# Redesigning a minibinder for an SseB N-terminal domain protein

A methionine sits in a loop of our target, an SseB protein N-terminal domain-containing protein from Bacillota. Its flexible, oily side chain offers a natural grip for a partner, in this case a 75-residue minibinder. Every structure and outcome here is a computer prediction, untested by experiment.

Target sequence: MLGIFIEKQDEESVVNFLETLLSHTVFIPVFKDGKPDILADMDGERFYPVFTQIEEAQDEYVDVQWEELPFPDVLDRLENIETVDAVVVNPFTENVRLPEELIRGLREQIKTM

Starting binder: QKEKELLEAIKRLAPDQYEEFEDIYEEAEENGLPLNIFFSAESEDRLHIFFRVGNKRGRIVVEGPDDKKELLKIQ

Predicted complex (target, then binder):
Amino acid sequence: MLGIFIEKQDEESVVNFLETLLSHTVFIPVFKDGKPDILADMDGERFYPVFTQIEEAQDEYVDVQWEELPFPDVLDRLENIETVDAVVVNPFTENVRLPEELIRGLREQIKTM
Amino acid sequence: QKEKELLEAIKRLAPDQYEEFEDIYEEAEENGLPLNIFFSAESEDRLHIFFRVGNKRGRIVVEGPDDKKELLKIQ
Repeated sequence: MLGIFIEKQDEESVVNFLETLLSHTVFIPVFKDGKPDILADMDGERFYPVFTQIEEAQDEYVDVQWEELPFPDVLDRLENIETVDAVVVNPFTENVRLPEELIRGLREQIKTM
Repeated sequence: QKEKELLEAIKRLAPDQYEEFEDIYEEAEENGLPLNIFFSAESEDRLHIFFRVGNKRGRIVVEGPDDKKELLKIQ
């Protein structure tokens, strides 16, 4: 199980965090109908939550099916579902926002790997 | 202001859960800390509201499609 930390959210720290994520598995909360949860903030921006550990969300998500899969596979899994504004890693703690533009670029990089 | 509107709506629609949200709201105000609030529209007739300030966090569950719809308008 991976413990990933990020203290600063400047550009360099986010890039290093992403490179770590790309080589690790993460968790997504999935309802019984097979759909990942989508969260919205107070500005109406919608995002898929992704967690580096179940403990990052165990108080908030008490009755969901956790899927554990490599982070690149999460990006593929989410591509064919409802489009949102971002993927946010650990929204209840570090709250690292990966906007859709960045996600699209990551998907293209992964295809050329 | 949106957070204050949400606080008032929770007081009316989910009074049993209001005190927990109010405590976190006041901590954010008193300490000048960001209050992170997220909505999960889990089902047609339920809304989960997740909130966090510093190391404190919580969850509110609102039942009923009309009450859910009212809260979602605050976004």

In the starting model, the binder's K2, L6, I37 and F39 gather around that methionine, the target's M42. The binder's first strand runs alongside the target's A40, while its other strands reach toward the target's E60 and F92. Each design mutates the current lead, the best binder so far, and is compared with it.

## Q1S, I37V, F38Y

The binder's Q1 has no steady contact. On its first strand, I37 rests on the target's M42, and F38 on the target's L39, D41, F47, P91 and N95.

The outcome is a predicted gain in binding, and all three mutations carry forward. V37 still meets M42, while Y38 hydrogen bonds to the target's P91 backbone. Keeping the ring and adding a hydroxyl plausibly suits this partly polar patch, though its effect is not isolated.

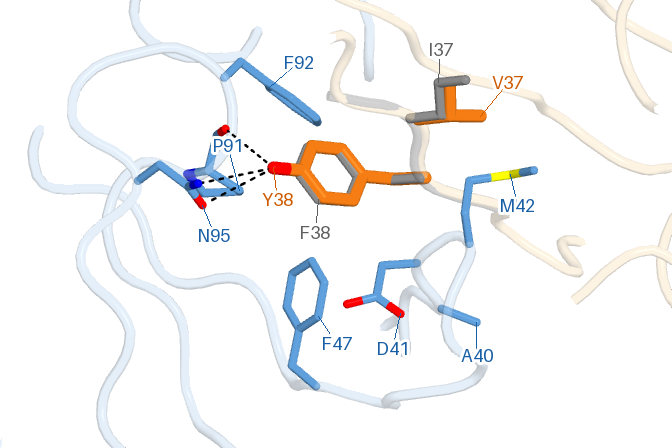
F38Y and I37V near the target's M42, F47 and P91, with old side chains gray, new ones orange and target residues blue. In every panel, a dashed line is a polar contact in that particular model; the text goes by what most predictions agree on, which may be fewer bonds.

## F39L, R59H, I74L

The binder's F39 shares a backbone hydrogen bond with the target's A40 and leans on M42. On the third strand, R59 touches the target's V62; helical I74 only grazes M42.

This variant's modelled binding is far weaker than the lead's. The binder's L39 keeps the old contacts, but H59 hardly reaches the target and neighboring R57 loses its hydrogen bond to the target's E56. The third strand is the likelier trouble spot.

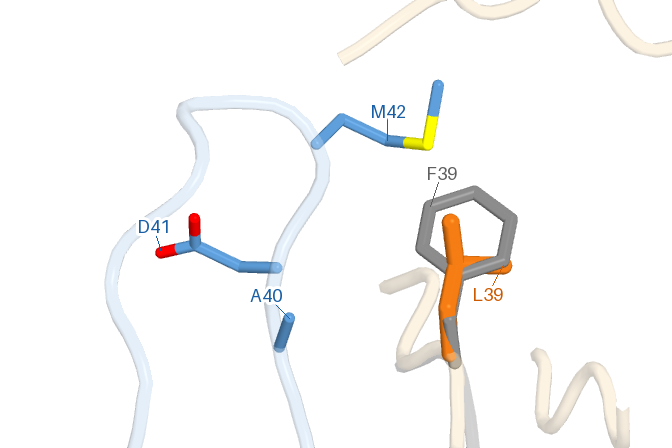
F39L beside the target's A40, D41 and M42.

## E3V, Y38W, R57Y

The binder's E3 brushes the target's M42, and Y38 hydrogen bonds to P91. R57 bonds to the target's E56 backbone and forms a salt bridge with E60.

Predicted affinity falls sharply. W38 retains only the target's F47 and F92, and Y57 turns to Q58 and F92. Losing the hydroxyl and the charge pair probably outweighs any benefit from added aromatic surface.

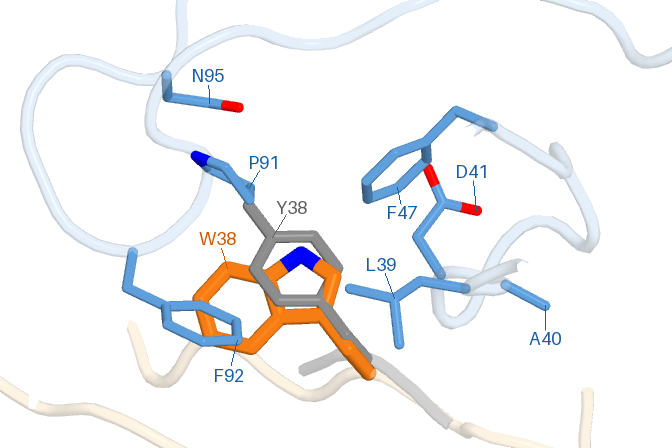
Y38W among the target's L39, F47, P91 and F92.

## F50W, R52F, R57G

On the binder's second strand, F50 nestles against the target's L39, E60, Y61 and F92, and R52 bonds to the F92 backbone. The binder's R57 pairs with E60.

According to the prediction, these mutations make the binder much worse at holding the target. W50 keeps the same neighbors, but F52 cannot donate arginine's hydrogen bond and G57 cannot form a salt bridge, which likely explains the loss.

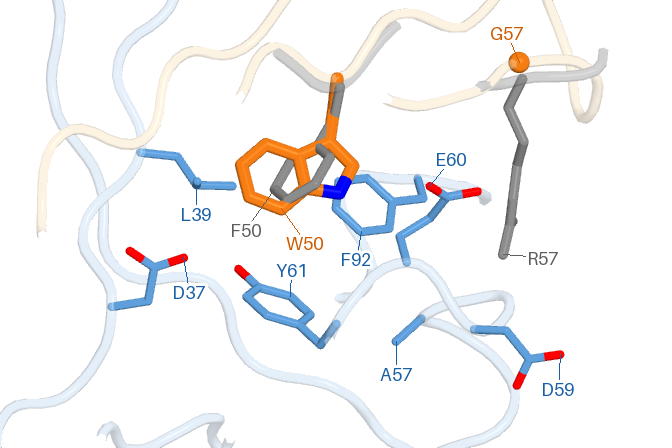
F50W and R57G near the target's L39, E60, Y61 and F92.

## F39W, E42D, F50V

The binder's F39 meets the target's A40 and M42, E42 lies against the target's F31, and F50 sits by Y61 and F92.

Expected binding goes down steeply. The model cannot place this binder reliably, so there are no contacts to interpret. Crowding at binder position 39 or a gap at 50 are only guesses.

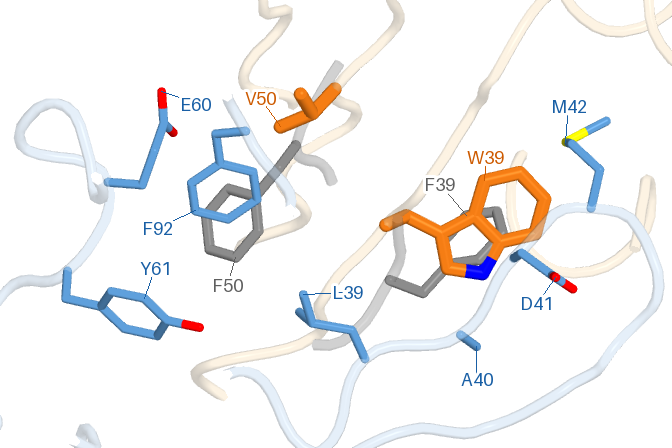
F39W and F50V with the target's A40, M42, Y61 and F92.

## E42M, R57M, Q75E

The binder's E42 touches the target's F31, R57 pairs with E60, and terminal Q75 hydrogen bonds to the D41 backbone.

The result is a large predicted loss of binding. The binder's new M42 keeps the F31 contact, but M57 lacks the salt bridge and E75 loses the hydrogen bond. Removing a positive charge may be costly against such an acidic surface.

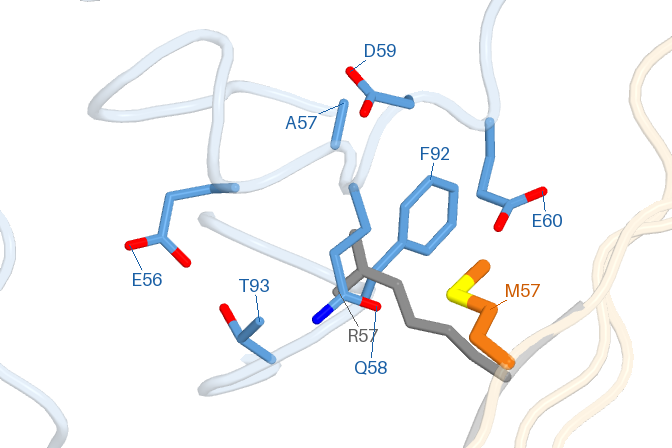
R57M near the target's E56, E60 and F92.

## L6M, Y38L, F50Y

L6, on the binder's first helix, covers the target's M42. The binder's Y38 and F50 flank the target's L39 and F92.

Modelled binding is far below the lead's, and the binder's position is again uncertain. Leucine removes the ring and hydroxyl at 38, while tyrosine adds polarity to a largely oily contact at 50. Either could hurt.

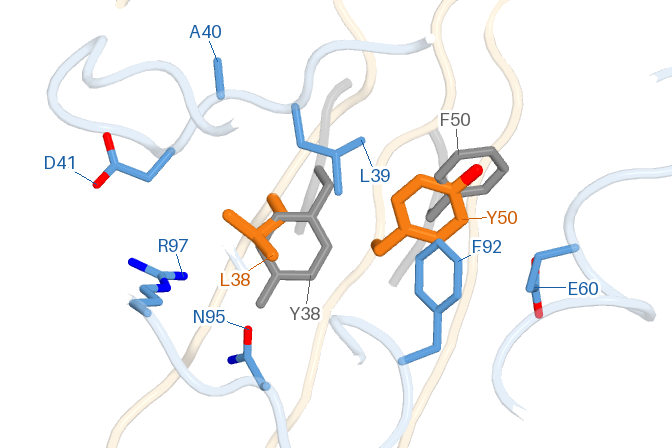
Y38L and F50Y with the target's L39, D41, E60 and F92.

## F39L, A41L, K68V

The binder's F39 contacts the target's A40 and M42, A41 skims the target's I38, and helical K68 has no steady partner.

Predicted affinity rises, and this design becomes the current lead with all three mutations. The binder's L39 keeps the old contacts, while L41 only grazes the target. Unmutated Y38 leaves the target's F47 and F92 and hydrogen bonds to N95 and R97. The strand may be seated better, but F39L appeared earlier in a losing design and cannot claim the credit alone.

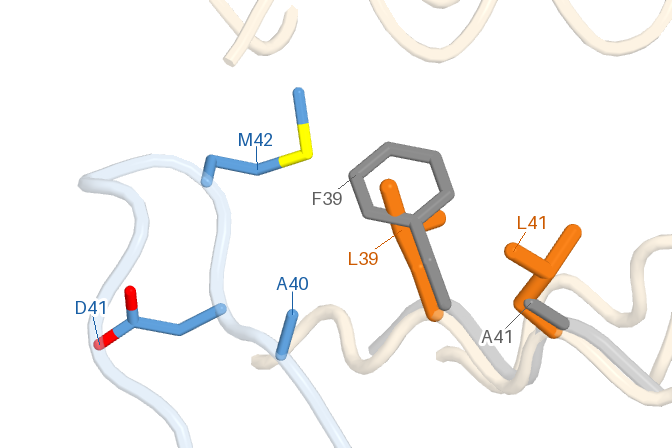
F39L and A41L, shown with the target's A40, D41 and M42.

## R59H, P65K, K69E

The binder's R59 now rests on the target's E60. P65 and K69, in the last helix, make no steady contact.

The prediction has this binder holding on much less well. H59 gains a bond to the E60 backbone, but Y38 loses its bonds to the target's N95 and R97, and the binder's E42 nears the target's like-charged D63. Repulsion may contribute, as may losing arginine's charge.

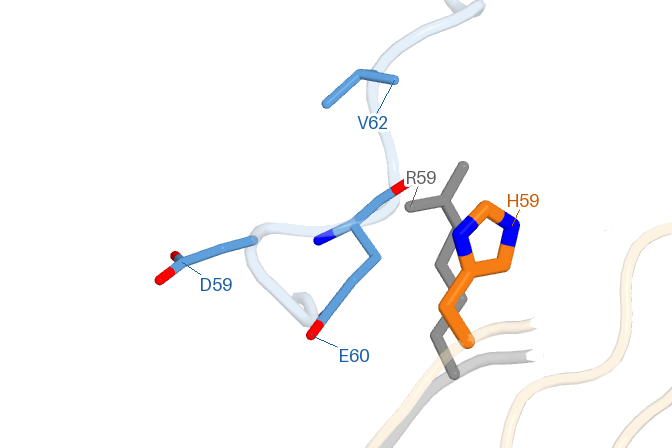
R59H beside the target's D59, E60 and V62.

## E3K, V53A, R59H

The binder's E3 barely reaches the target's M42, V53 has no steady contact, and R59 lies against E60.

Here, computed binding goes down. K3 settles on M42 and R52 forms a salt bridge with E60, but H59 pulls back and Y38 leaves the target's P91 and N95. Mostly neutral histidine seems a poor substitute for arginine here, though it is never tested alone.

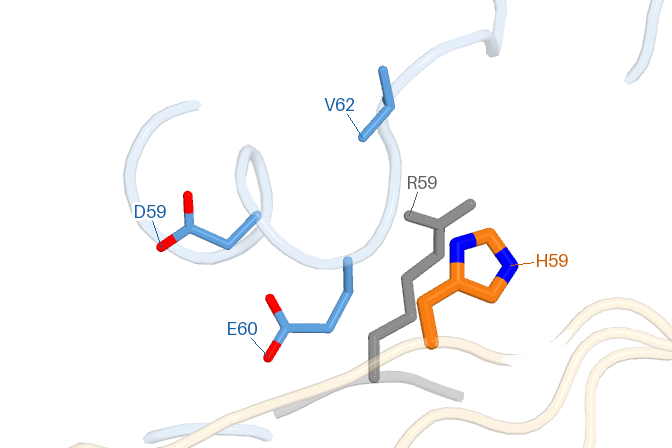
R59H with the target's D59, E60 and V62.

## K2D, L41Q, R52E

The binder's K2 lies on the target's M42 and bonds to its backbone. L41 skims the target's F31, D37 and I38, while R52 bonds to the F92 and T93 backbones.

The outcome is a predicted loss of binding. Q41 remains peripheral, D2 barely touches M42, and E52 has no steady contact. That fits the chemistry, since carboxylates cannot donate hydrogen bonds to backbone carbonyls.

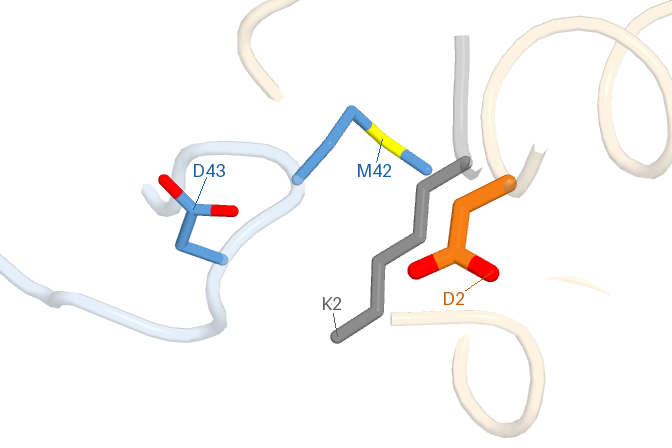
K2D beside the target's M42 and D43.

## V37L, L41N, F50L

The binder's V37 touches the target's M42, L41 sits at the interface's edge, and F50 meets the target's L39, E60, Y61 and F92.

This variant is expected to bind far more weakly. L37 keeps M42, although the binder's K2 lets go of it, and N41 stays marginal. L50 hardly touches its surroundings, suggesting that leucine cannot fill the ring's space.

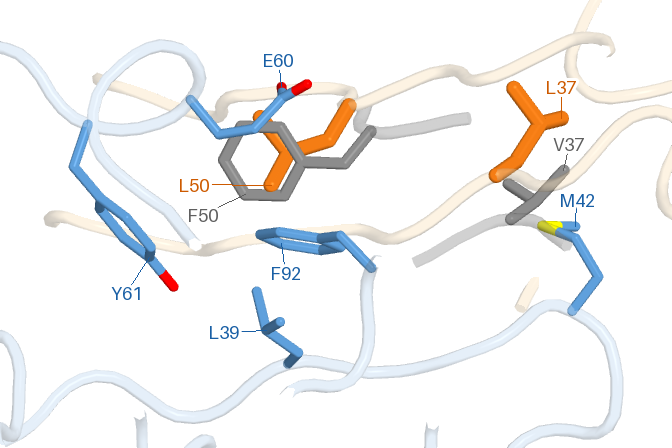
F50L and V37L near the target's L39, M42, Y61 and F92.

## N36G, L41R, R59W

On the binder's first strand, N36 brushes the target's N95 and L41 brushes I38. The binder's R59 rests on E60.

Predicted affinity drops a long way. G36 loses contact, R41 and W59 only graze the target, and Y38 leaves N95 and R97. Glycine may loosen the strand, and tryptophan offers the acidic patch no charge.

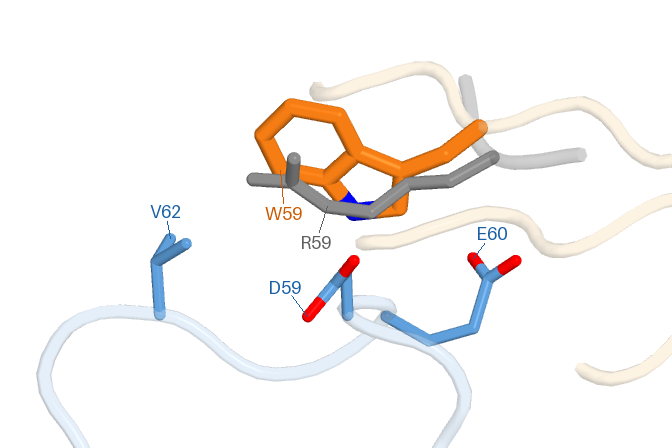
R59W near the target's D59, E60 and V62.

## Y38H, E42M, Q75H

The binder's Y38 bonds to the target's N95 and R97, E42 touches F31, and Q75 bonds to the D41 backbone.

According to the model, this binder is much worse at holding the target. Its M42 keeps F31, and H75 swaps the hydrogen bond for contact with the target's M42. H38 meets the target's D41, F47 and F92, apparently too short to reproduce tyrosine's bonds.

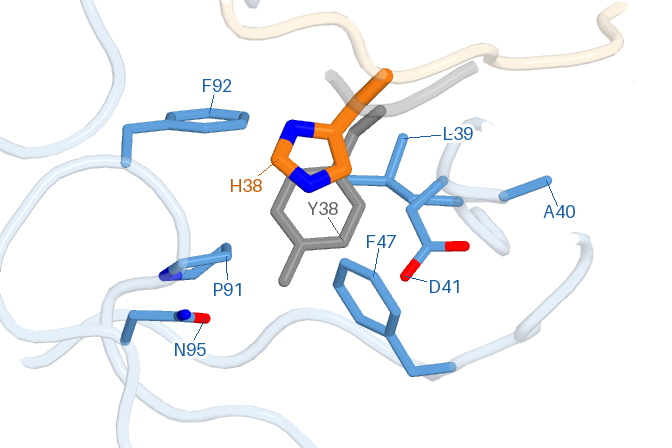
Y38H among the target's D41, F47, F92 and N95.

## L39V, R57N, R59N

The binder's L39 contacts the target's A40 and M42, while R57 and R59 both engage E60.

Computed binding goes down heavily. V39 keeps the backbone bond but misses M42, N57 bonds to the target's Q58, and N59 barely makes contact. These shorter side chains probably sacrifice both reach and charge attraction.

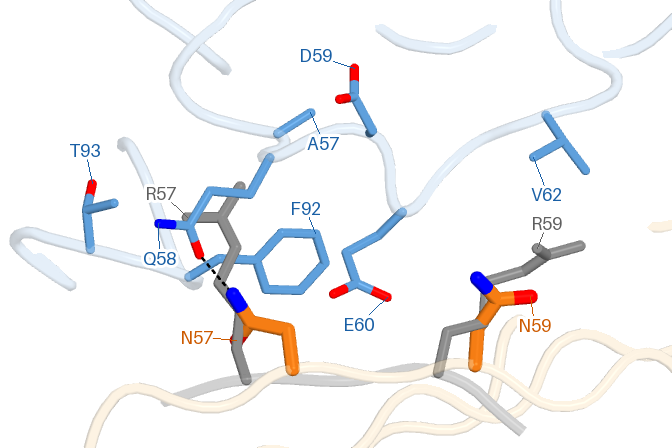
R57N and R59N near the target's Q58, D59 and E60.

## Y38K, L39A, L41R

Along the binder's first strand, Y38 bonds to the target's N95 and R97, L39 leans on M42, and L41 skims I38.

The outcome is a large predicted loss. K38 lacks tyrosine's hydrogen bonds, A39 misses M42, and R41 adds no firm contact. The binder's backbone still bonds to A40, suggesting that strand pairing needs side-chain support.

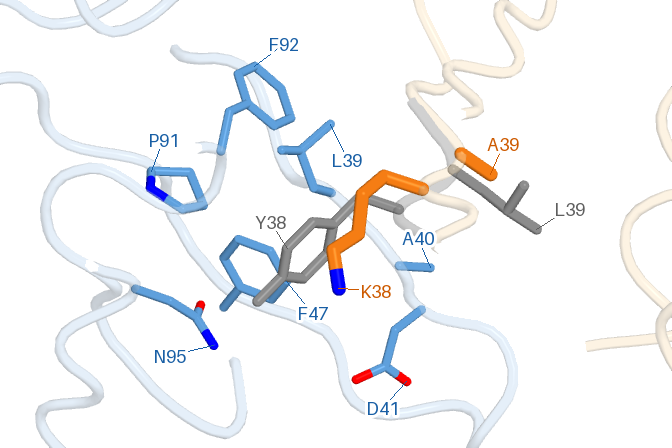
Y38K and L39A with the target's A40, D41, F47 and N95.

## L13I, Q17L, L39F

The binder's helical L13 and Q17 have no steady target contact; its L39 meets the target's A40 and M42.

Modelled binding is weaker than the lead's. Restored F39 makes the same contacts, while Y38 shifts from the target's P91 and N95 toward F47 and F92. Leucine may position the strand better, but the helix mutations cloud that inference.

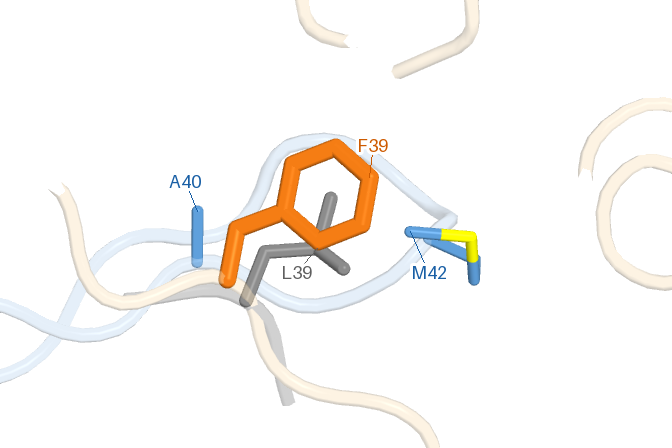
L39F beside the target's A40 and M42.

## L39V, L41K, R57K

The binder's L39 touches the target's M42, L41 is peripheral, and R57 bonds to the target's E56 and E60.

Predicted affinity falls. V39 again misses M42, and K41 only grazes the target. K57 lies against the target's D59 and E60 without arginine's bonds, hinting that geometry matters alongside charge.

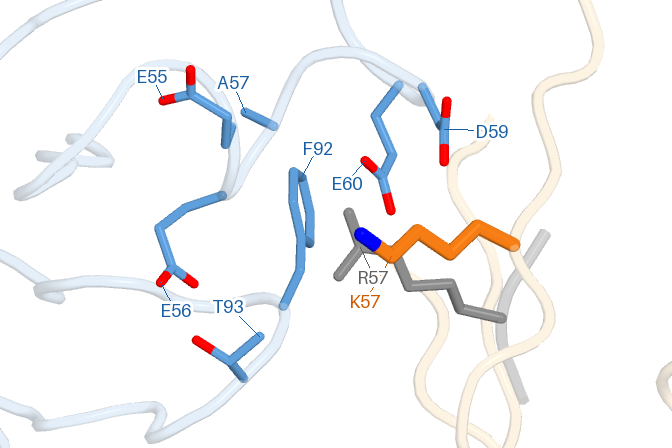
R57K near the target's E56, D59 and E60.

## The final design

The best design carries Q1S, I37V, F38Y, F39L, A41L and K68V. It is predicted to bind far better than the start, with a confidently modelled interface.

Final binder: SKEKELLEAIKRLAPDQYEEFEDIYEEAEENGLPLNVYLSLESEDRLHIFFRVGNKRGRIVVEGPDDVKELLKIQ

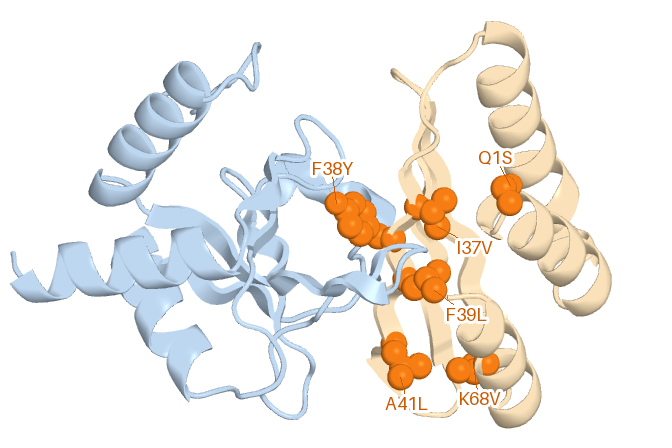
The final complex, with the target pale blue, the binder pale orange and side chains changed from the start as orange spheres.

## What this target wants

Because the mutations came in groups, these preferences are inferences. The predictions favor a binder strand paired with the target's A40, and nonpolar cover for the target's M42 from binder L6, V37, L39 and I74. At binder position 38 they favor tyrosine, whose ring packs while its hydroxyl reaches the target's N95 and R97. At 50 they favor phenylalanine, filling the space by the target's L39, Y61 and F92.

Around this core, the predictions favor arginines at binder positions 57 and 59 facing the target's acidic E60, and backbone hydrogen bonds from binder K2, R52 and Q75. They disfavor replacing Y38, shrinking the side chains at 39 or 50, putting polar residues at 41, and trading the binder's interface arginines or K2 for neutral or acidic residues.